How can a small protein grip a helical surface where oily side chains lie among polar and charged ones? It has to shield the oily groups from water without leaving buried polar groups short of partners. That is the problem posed by this site on FlgC, a flagellar basal-body rod protein from Planctomycetota.

The target sequence: MFRTIDIITSGLVSQRQRLNTIAENVANINTTRDAEGNTAPFQRRFVAFSAEKSDGKAAGVEYQVEKDTTSDPRRVYEPNHPDADGEGYVSYPNINLVTEFVNALEASRAYEANVVSFNTTQKIGDMALRILA

The starting design, a 67-residue minibinder: VDLYRSRDAMLDLLEEIEEKAGPSMSPEQREFLYNMKEILERKGDDGIDELIELFDDERRRERRRRR

A model of the two together, with the target as the first chain:
């Protein structure tokens, strides 16, 4: 029972982090400059899970936020934009609003399922206390 | 443990996005966010399921266009 609660809690934290990462991606969907002010599109971030690192017995969920370096930026012809290149194109983040929102919906449902599992585990514990009383 | 429903989580997400990036979004992007918020606020607990079905169809169309 305690191991089950630890697993569920790690799942809650990881799904919350997915939602935060998605919010950051969408908030930066049109960001064409980095924090230093250089012309560089915001790099999409995602949460990577490390659930199978070894044959570990205590199977919590480990996660880390990673940058998506495999997708090319969206290039849009806007020659008057201050961040346009020599060919007149601006590089925007490769972030699709619909895809990010679908990922957020999936994460929110996984979060809610973990809450339900947590509440069920506590109800079973409460029932056991009543029987032993 | 923070115990809230998927609808609350999605509404929190939309509020954060609007605060951070609302003015910098295109009219189409703003309309998308507004429509999502409207569905979640009007539909209550069923709004999440409606959004998922709506976007599953759109996600499949988008993948076909990329192929």

All structures and changes in binding described here are predictions, not measurements. Each trial alters the incumbent, the best design so far. The first incumbent is the starting design, which the model cannot place reliably on the target.

Q: Trial 1 makes K20E in the binder's first helix and M36S in its second, with no known contacts to go on. What happens?

A: Predicted binding is reduced, and the pair is dropped. The binder still has no reliable placement, so contacts cannot explain the result.

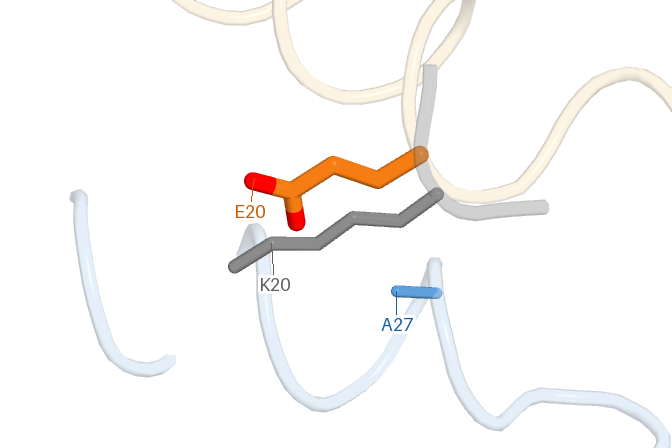
K20E near target A27, with the old side chain gray, the new one orange and the target residue blue. These views use one predicted model apiece and draw its polar contacts as dashes; some don't hold up in repeat predictions, and the text doesn't count them.

Q: What of trial 2, with A21V in a loop and R66K in the third helix, neither having established partners?

A: This design is less likely to bind, by the model, and is set aside. Its position remains uncertain, as does the cause.

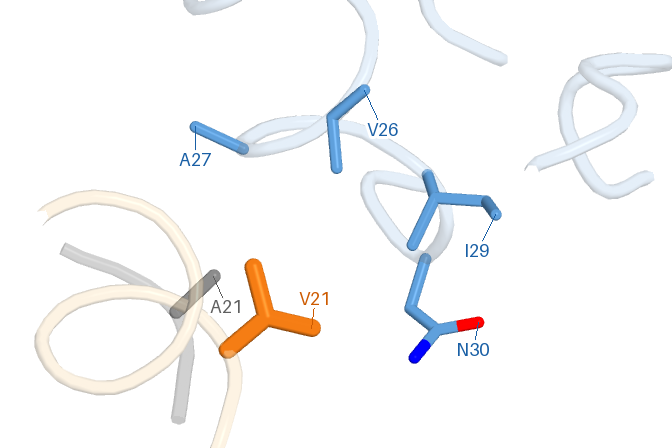
A21V with target V26, A27, I29 and N30.

Q: Trial 3 pairs A21V with K20R, which preserves the positive charge. How does that fare?

A: The combination is expected to hurt, and the binder remains unplaced. A21V is common to two setbacks but is not tested alone, so it cannot take the blame. The starting design stays.

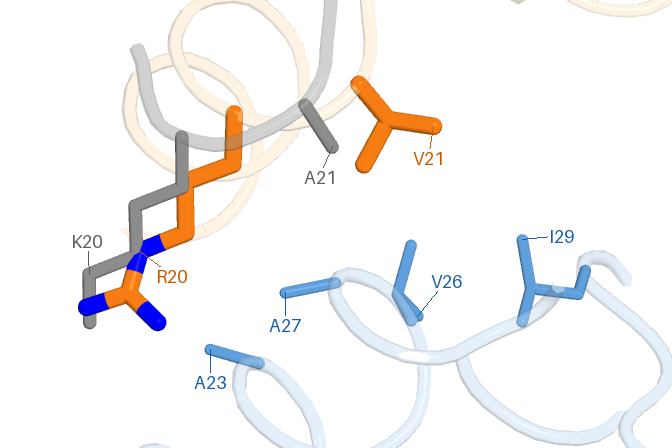
A21V and K20R with target A23, V26, A27 and I29.

Q: Trial 4 adds positive charge near the N-terminus of the unplaced binder through D2K and S6R. What follows?

A: Predicted binding is again reduced, with no dependable interface to suggest why. The incumbent stands.

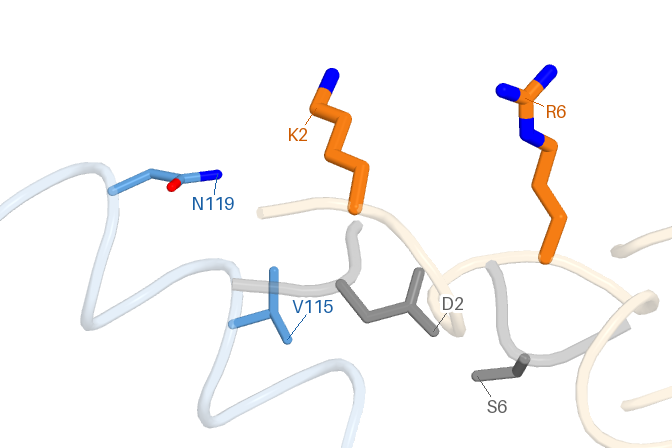
S6R and D2K near target V115 and N119, with the earlier binder superimposed on the new pose.

Q: Trial 5 introduces two methionines, V1M and L33M, where no contacts are yet known. Does it matter?

A: Predicted binding is improved, and both are carried forward. The binder now has a credible position, yet its M1 holds no consistent contact and its M33 only grazes target L97. These contacts do not explain the gain.

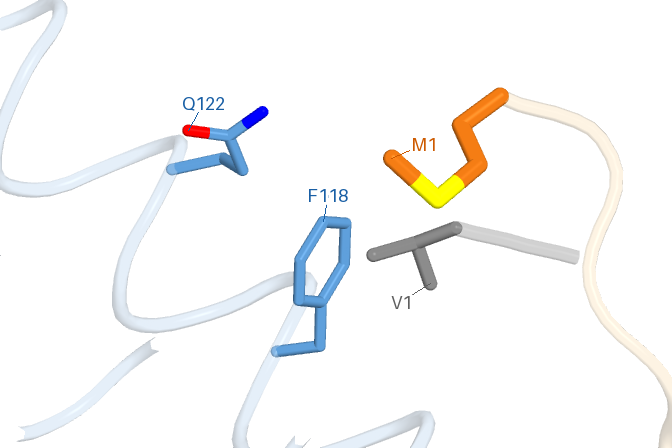
V1M near target F118 and Q122, with the earlier binder superimposed on the new pose.

Q: Trial 6 makes Y4F and F32M. Binder Y4 rests against target Y111, and F32 against target L97, V98 and F101. What is the effect?

A: Predicted binding is essentially unchanged, so the incumbent stays. F4 only brushes target R16, Y111 and V115, while M32 retains L97 and F101. Binder M33 gains target F101 as binder M10 loses it, and binder Q29 leaves target I29. The shifts may roughly cancel.

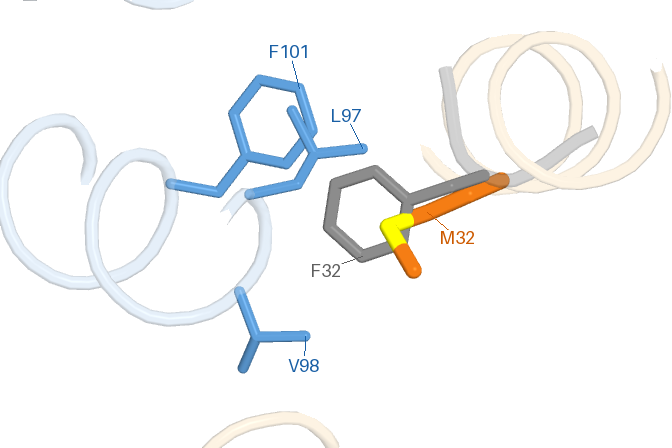
F32M with target L97, V98 and F101.

Q: Binder R5 lightly touches target E112, and binder L14 lightly touches target F101. What do R5N and L14P do in trial 7?

A: They are expected to hurt and are discarded. The model can no longer settle on a placement. Proline lacks the backbone hydrogen that a helix uses and may disrupt the first helix, although R5N could contribute.

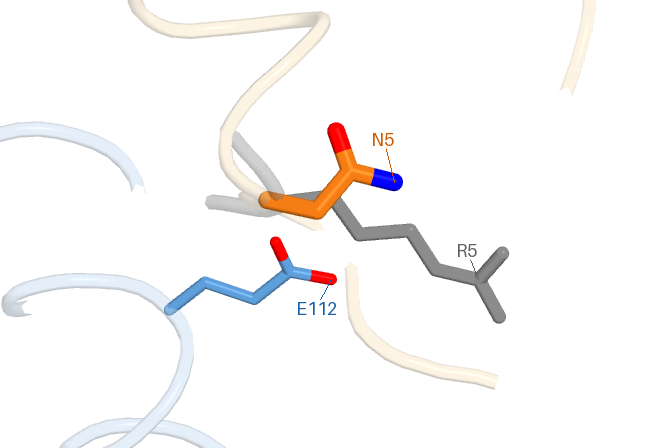
R5N beside target E112.

Q: Trial 8 makes A9L alone, at a first-helix alanine that just reaches target L19 and S108. What comes of it?

A: The design is more likely to bind, by the model, and becomes the incumbent. L9 nestles against target L19, S108 and Y111. The larger nonpolar side chain probably fills space that alanine leaves open.

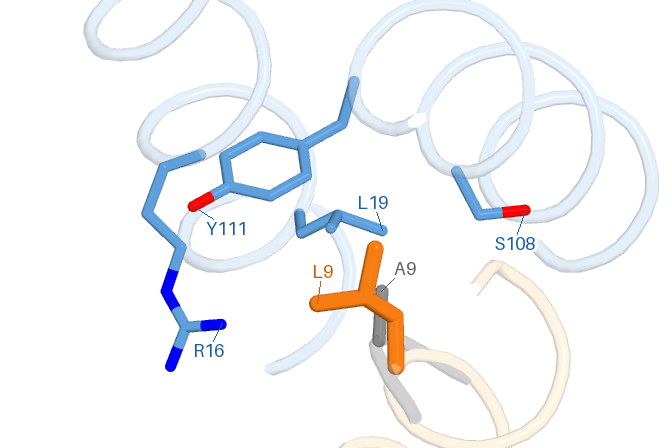
A9L with target R16, L19, S108 and Y111.

Q: Binder L14 now lies against target F101. How does L14K fare in trial 9?

A: Predicted binding is reduced, so leucine stays. K14 finds no lasting partner, binder M10 loses target F101, and binder S24 and Q29 lose hydrogen bonds to target N30. New contacts, including a salt bridge from binder D12 to target R16, apparently fail to compensate. A charged side chain likely covers the aromatic ring poorly.

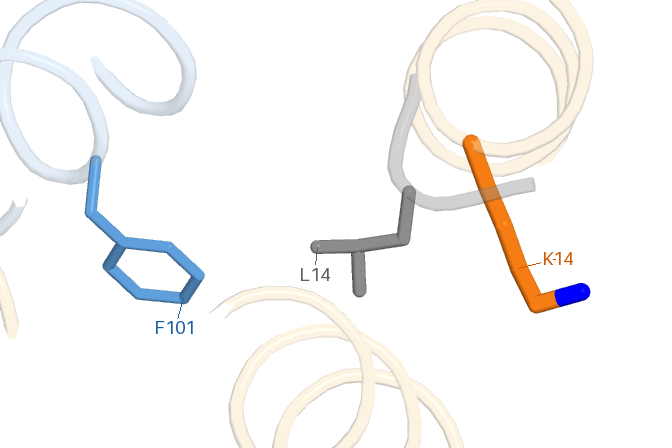
L14K beside target F101.

Q: Trial 10 combines M10Y and L51H. Binder M10 meets target F101, A104, L105 and S108, while L51, in the third helix, also meets L105. What results?

A: The design is far less likely to bind, by the model, and is rejected. Its placement becomes unreliable. A rigid tyrosine may not fit where flexible methionine does, and histidine may be too polar beside target L105, but the effects cannot be separated.

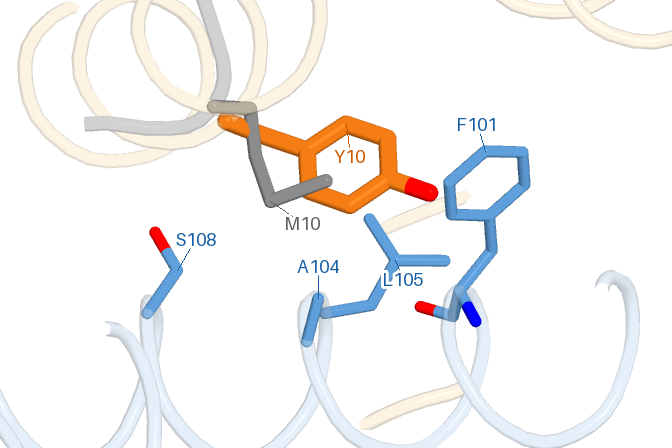
M10Y with target F101, A104, L105 and S108.

Q: Trial 11 makes E28D, shortening a second-helix side chain that has no regular target partner. Is there an effect?

A: Predicted binding is about the same, and the replacement is not kept. D28 also lacks a partner, which, with the charge preserved, probably accounts for the indifference.

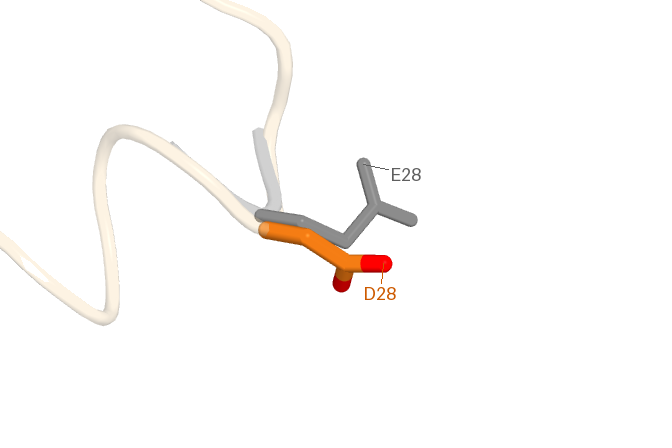
E28D, with no target residue near enough to show.

Q: Trial 12 makes S6R and F55I. Binder S6 hydrogen-bonds to target S108 and E112, and F55, in the third helix, covers target V98, F101, V102 and L105. What happens?

A: Predicted binding is greatly improved, and both join the incumbent. R6 hydrogen-bonds to target S108 and the backbone of L105, and lies along S108, R109 and E112, despite the like charge of R109. I55 retains target F101 and L105.

Elsewhere, binder Y4 gains a backbone hydrogen bond to target Y111 and binder L13 gains target L19 and F101, while binder M10, Q29 and F32 each give up some packing. Arginine's reach may suit this polar patch, or the smaller isoleucine may let the helices seat differently. Neither earns sole credit, and the appearance of S6R in trial 4 suggests that context matters.

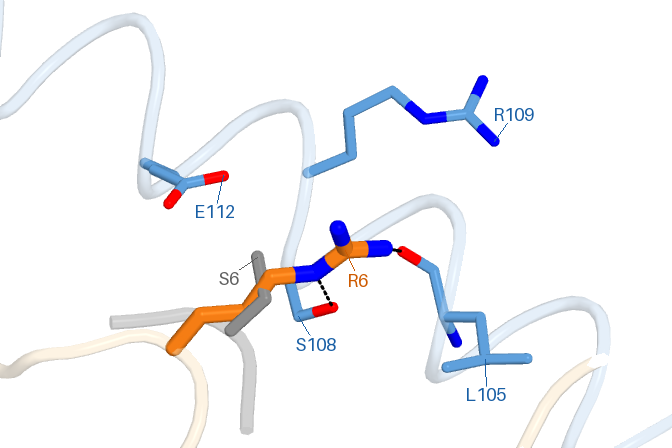
S6R with target L105, S108, R109 and E112.

Q: Trial 13 removes two acids through D2K and E50A. Binder D2 makes a backbone hydrogen bond to target Y111, and third-helix E50 has no stable contact. How does the design respond?

A: The pair is expected to help and is kept. K2 merely skims target Y111, and A50 remains unengaged. However, binder M25, F32 and L51 now meet target V26, V98 and L105, respectively. The benefit may be indirect, through altered charge or alanine's preference for helices.

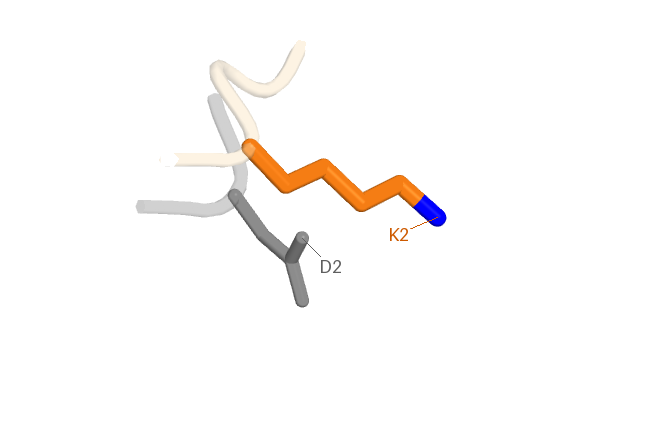
D2K, with no target residue within drawing range.

Q: Binder E16 sits against target A23, and binder I55 against target F101 and L105. What do E16R and I55T bring in trial 14?

A: Predicted binding is sharply reduced, and neither is retained. R16 hydrogen-bonds to target N20, while T55 makes only glancing contact with target V98, F101, V102 and L105. Binder F32 gains target F101, but binder L13 and E62 lose target L19 and V98, respectively. Small, polar threonine probably covers the oily patch badly, though E16R may share the blame.

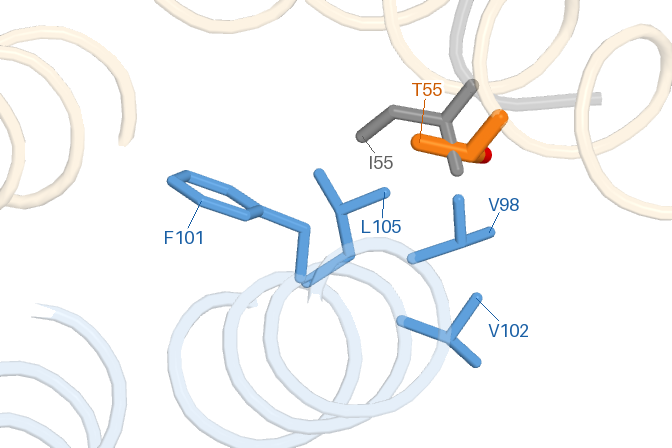
I55T with target V98, F101, V102 and L105.

Q: Trial 15 makes I17Q alone, at a first-helix residue touching target A23, V26 and F101. What is predicted?

A: The replacement is expected to hurt badly, so isoleucine stays. No trustworthy placement survives. The likely cause is that glutamine's amide would be buried among side chains that offer it no hydrogen bonds.

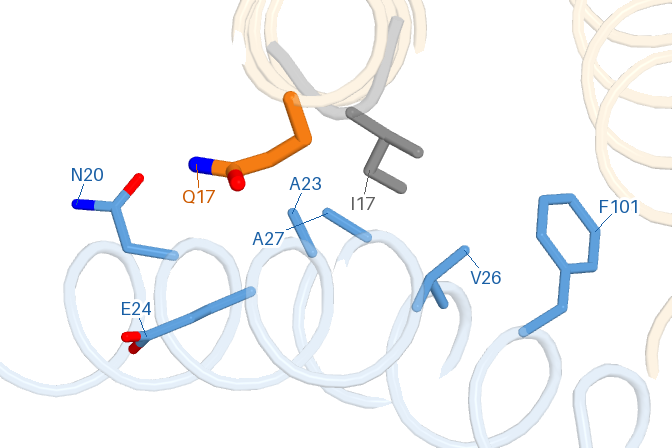
I17Q with target N20, A23, E24, V26, A27 and F101.

Q: Trial 16 makes I17V at that position, along with M25F in a loop where methionine touches target V26. What changes?

A: Predicted binding is effectively unchanged, and the incumbent remains. V17 keeps target A23 and V26 but loses F101, while F25 reaches target V26 and I29. Binder L13 loses target L19. Valine may be tolerated because it is nonpolar, or the added ring may offset its shorter reach.

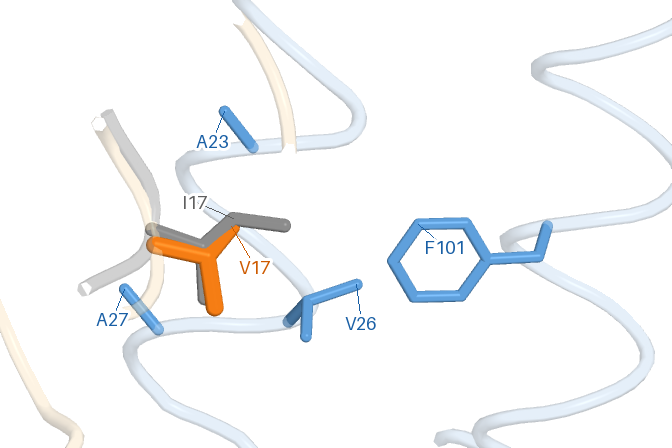
I17V with target A23, V26, A27 and F101.

The best design overall comes from trial 13 and carries V1M, D2K, S6R, A9L, L33M, E50A and F55I. By the model, it is far more likely to bind than the start, and its interface is predicted with confidence.

Its sequence: MKLYRRRDLMLDLLEEIEEKAGPSMSPEQREFMYNMKEILERKGDDGIDALIELIDDERRRERRRRR

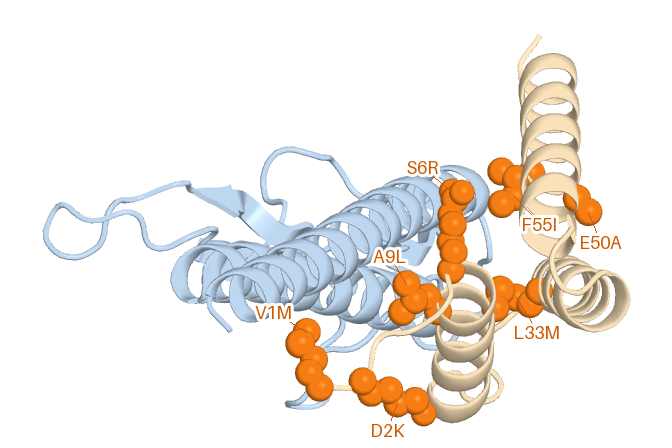
The final complex, with the target pale blue, the binder pale orange and side chains that differ from the start as orange spheres.

What does this target want from a binder? The predictions favor a nonpolar stripe along the binder's first helix, formed by L9, M10, L13, L14 and I17, covering target L19, A23, V26, F101, L105 and Y111. Single replacements give the clearest evidence: leucine is preferred to alanine at position 9, leucine to lysine at 14, and isoleucine to glutamine at 17. Binder F32, M33, M36, L51, I52 and I55 extend the oily cover across target L97, V98, F101 and L105.

Around that core, the favored design supplies hydrogen bonds, from binder R6 to target S108 and the L105 backbone, Y4 to target Y111, S24 and Q29 to target N30, and E62 to target N96. Arginine at 6 and isoleucine at 55 are supported only as a pair.

The predictions argue against charged or polar side chains at binder positions 14 and 17. Less certainly, because each comes with another replacement, they disfavor proline at 14, tyrosine at 10, histidine at 51 and threonine at 55. In these models, a new salt bridge or hydrogen bond does not appear to repay lost nonpolar packing around target F101.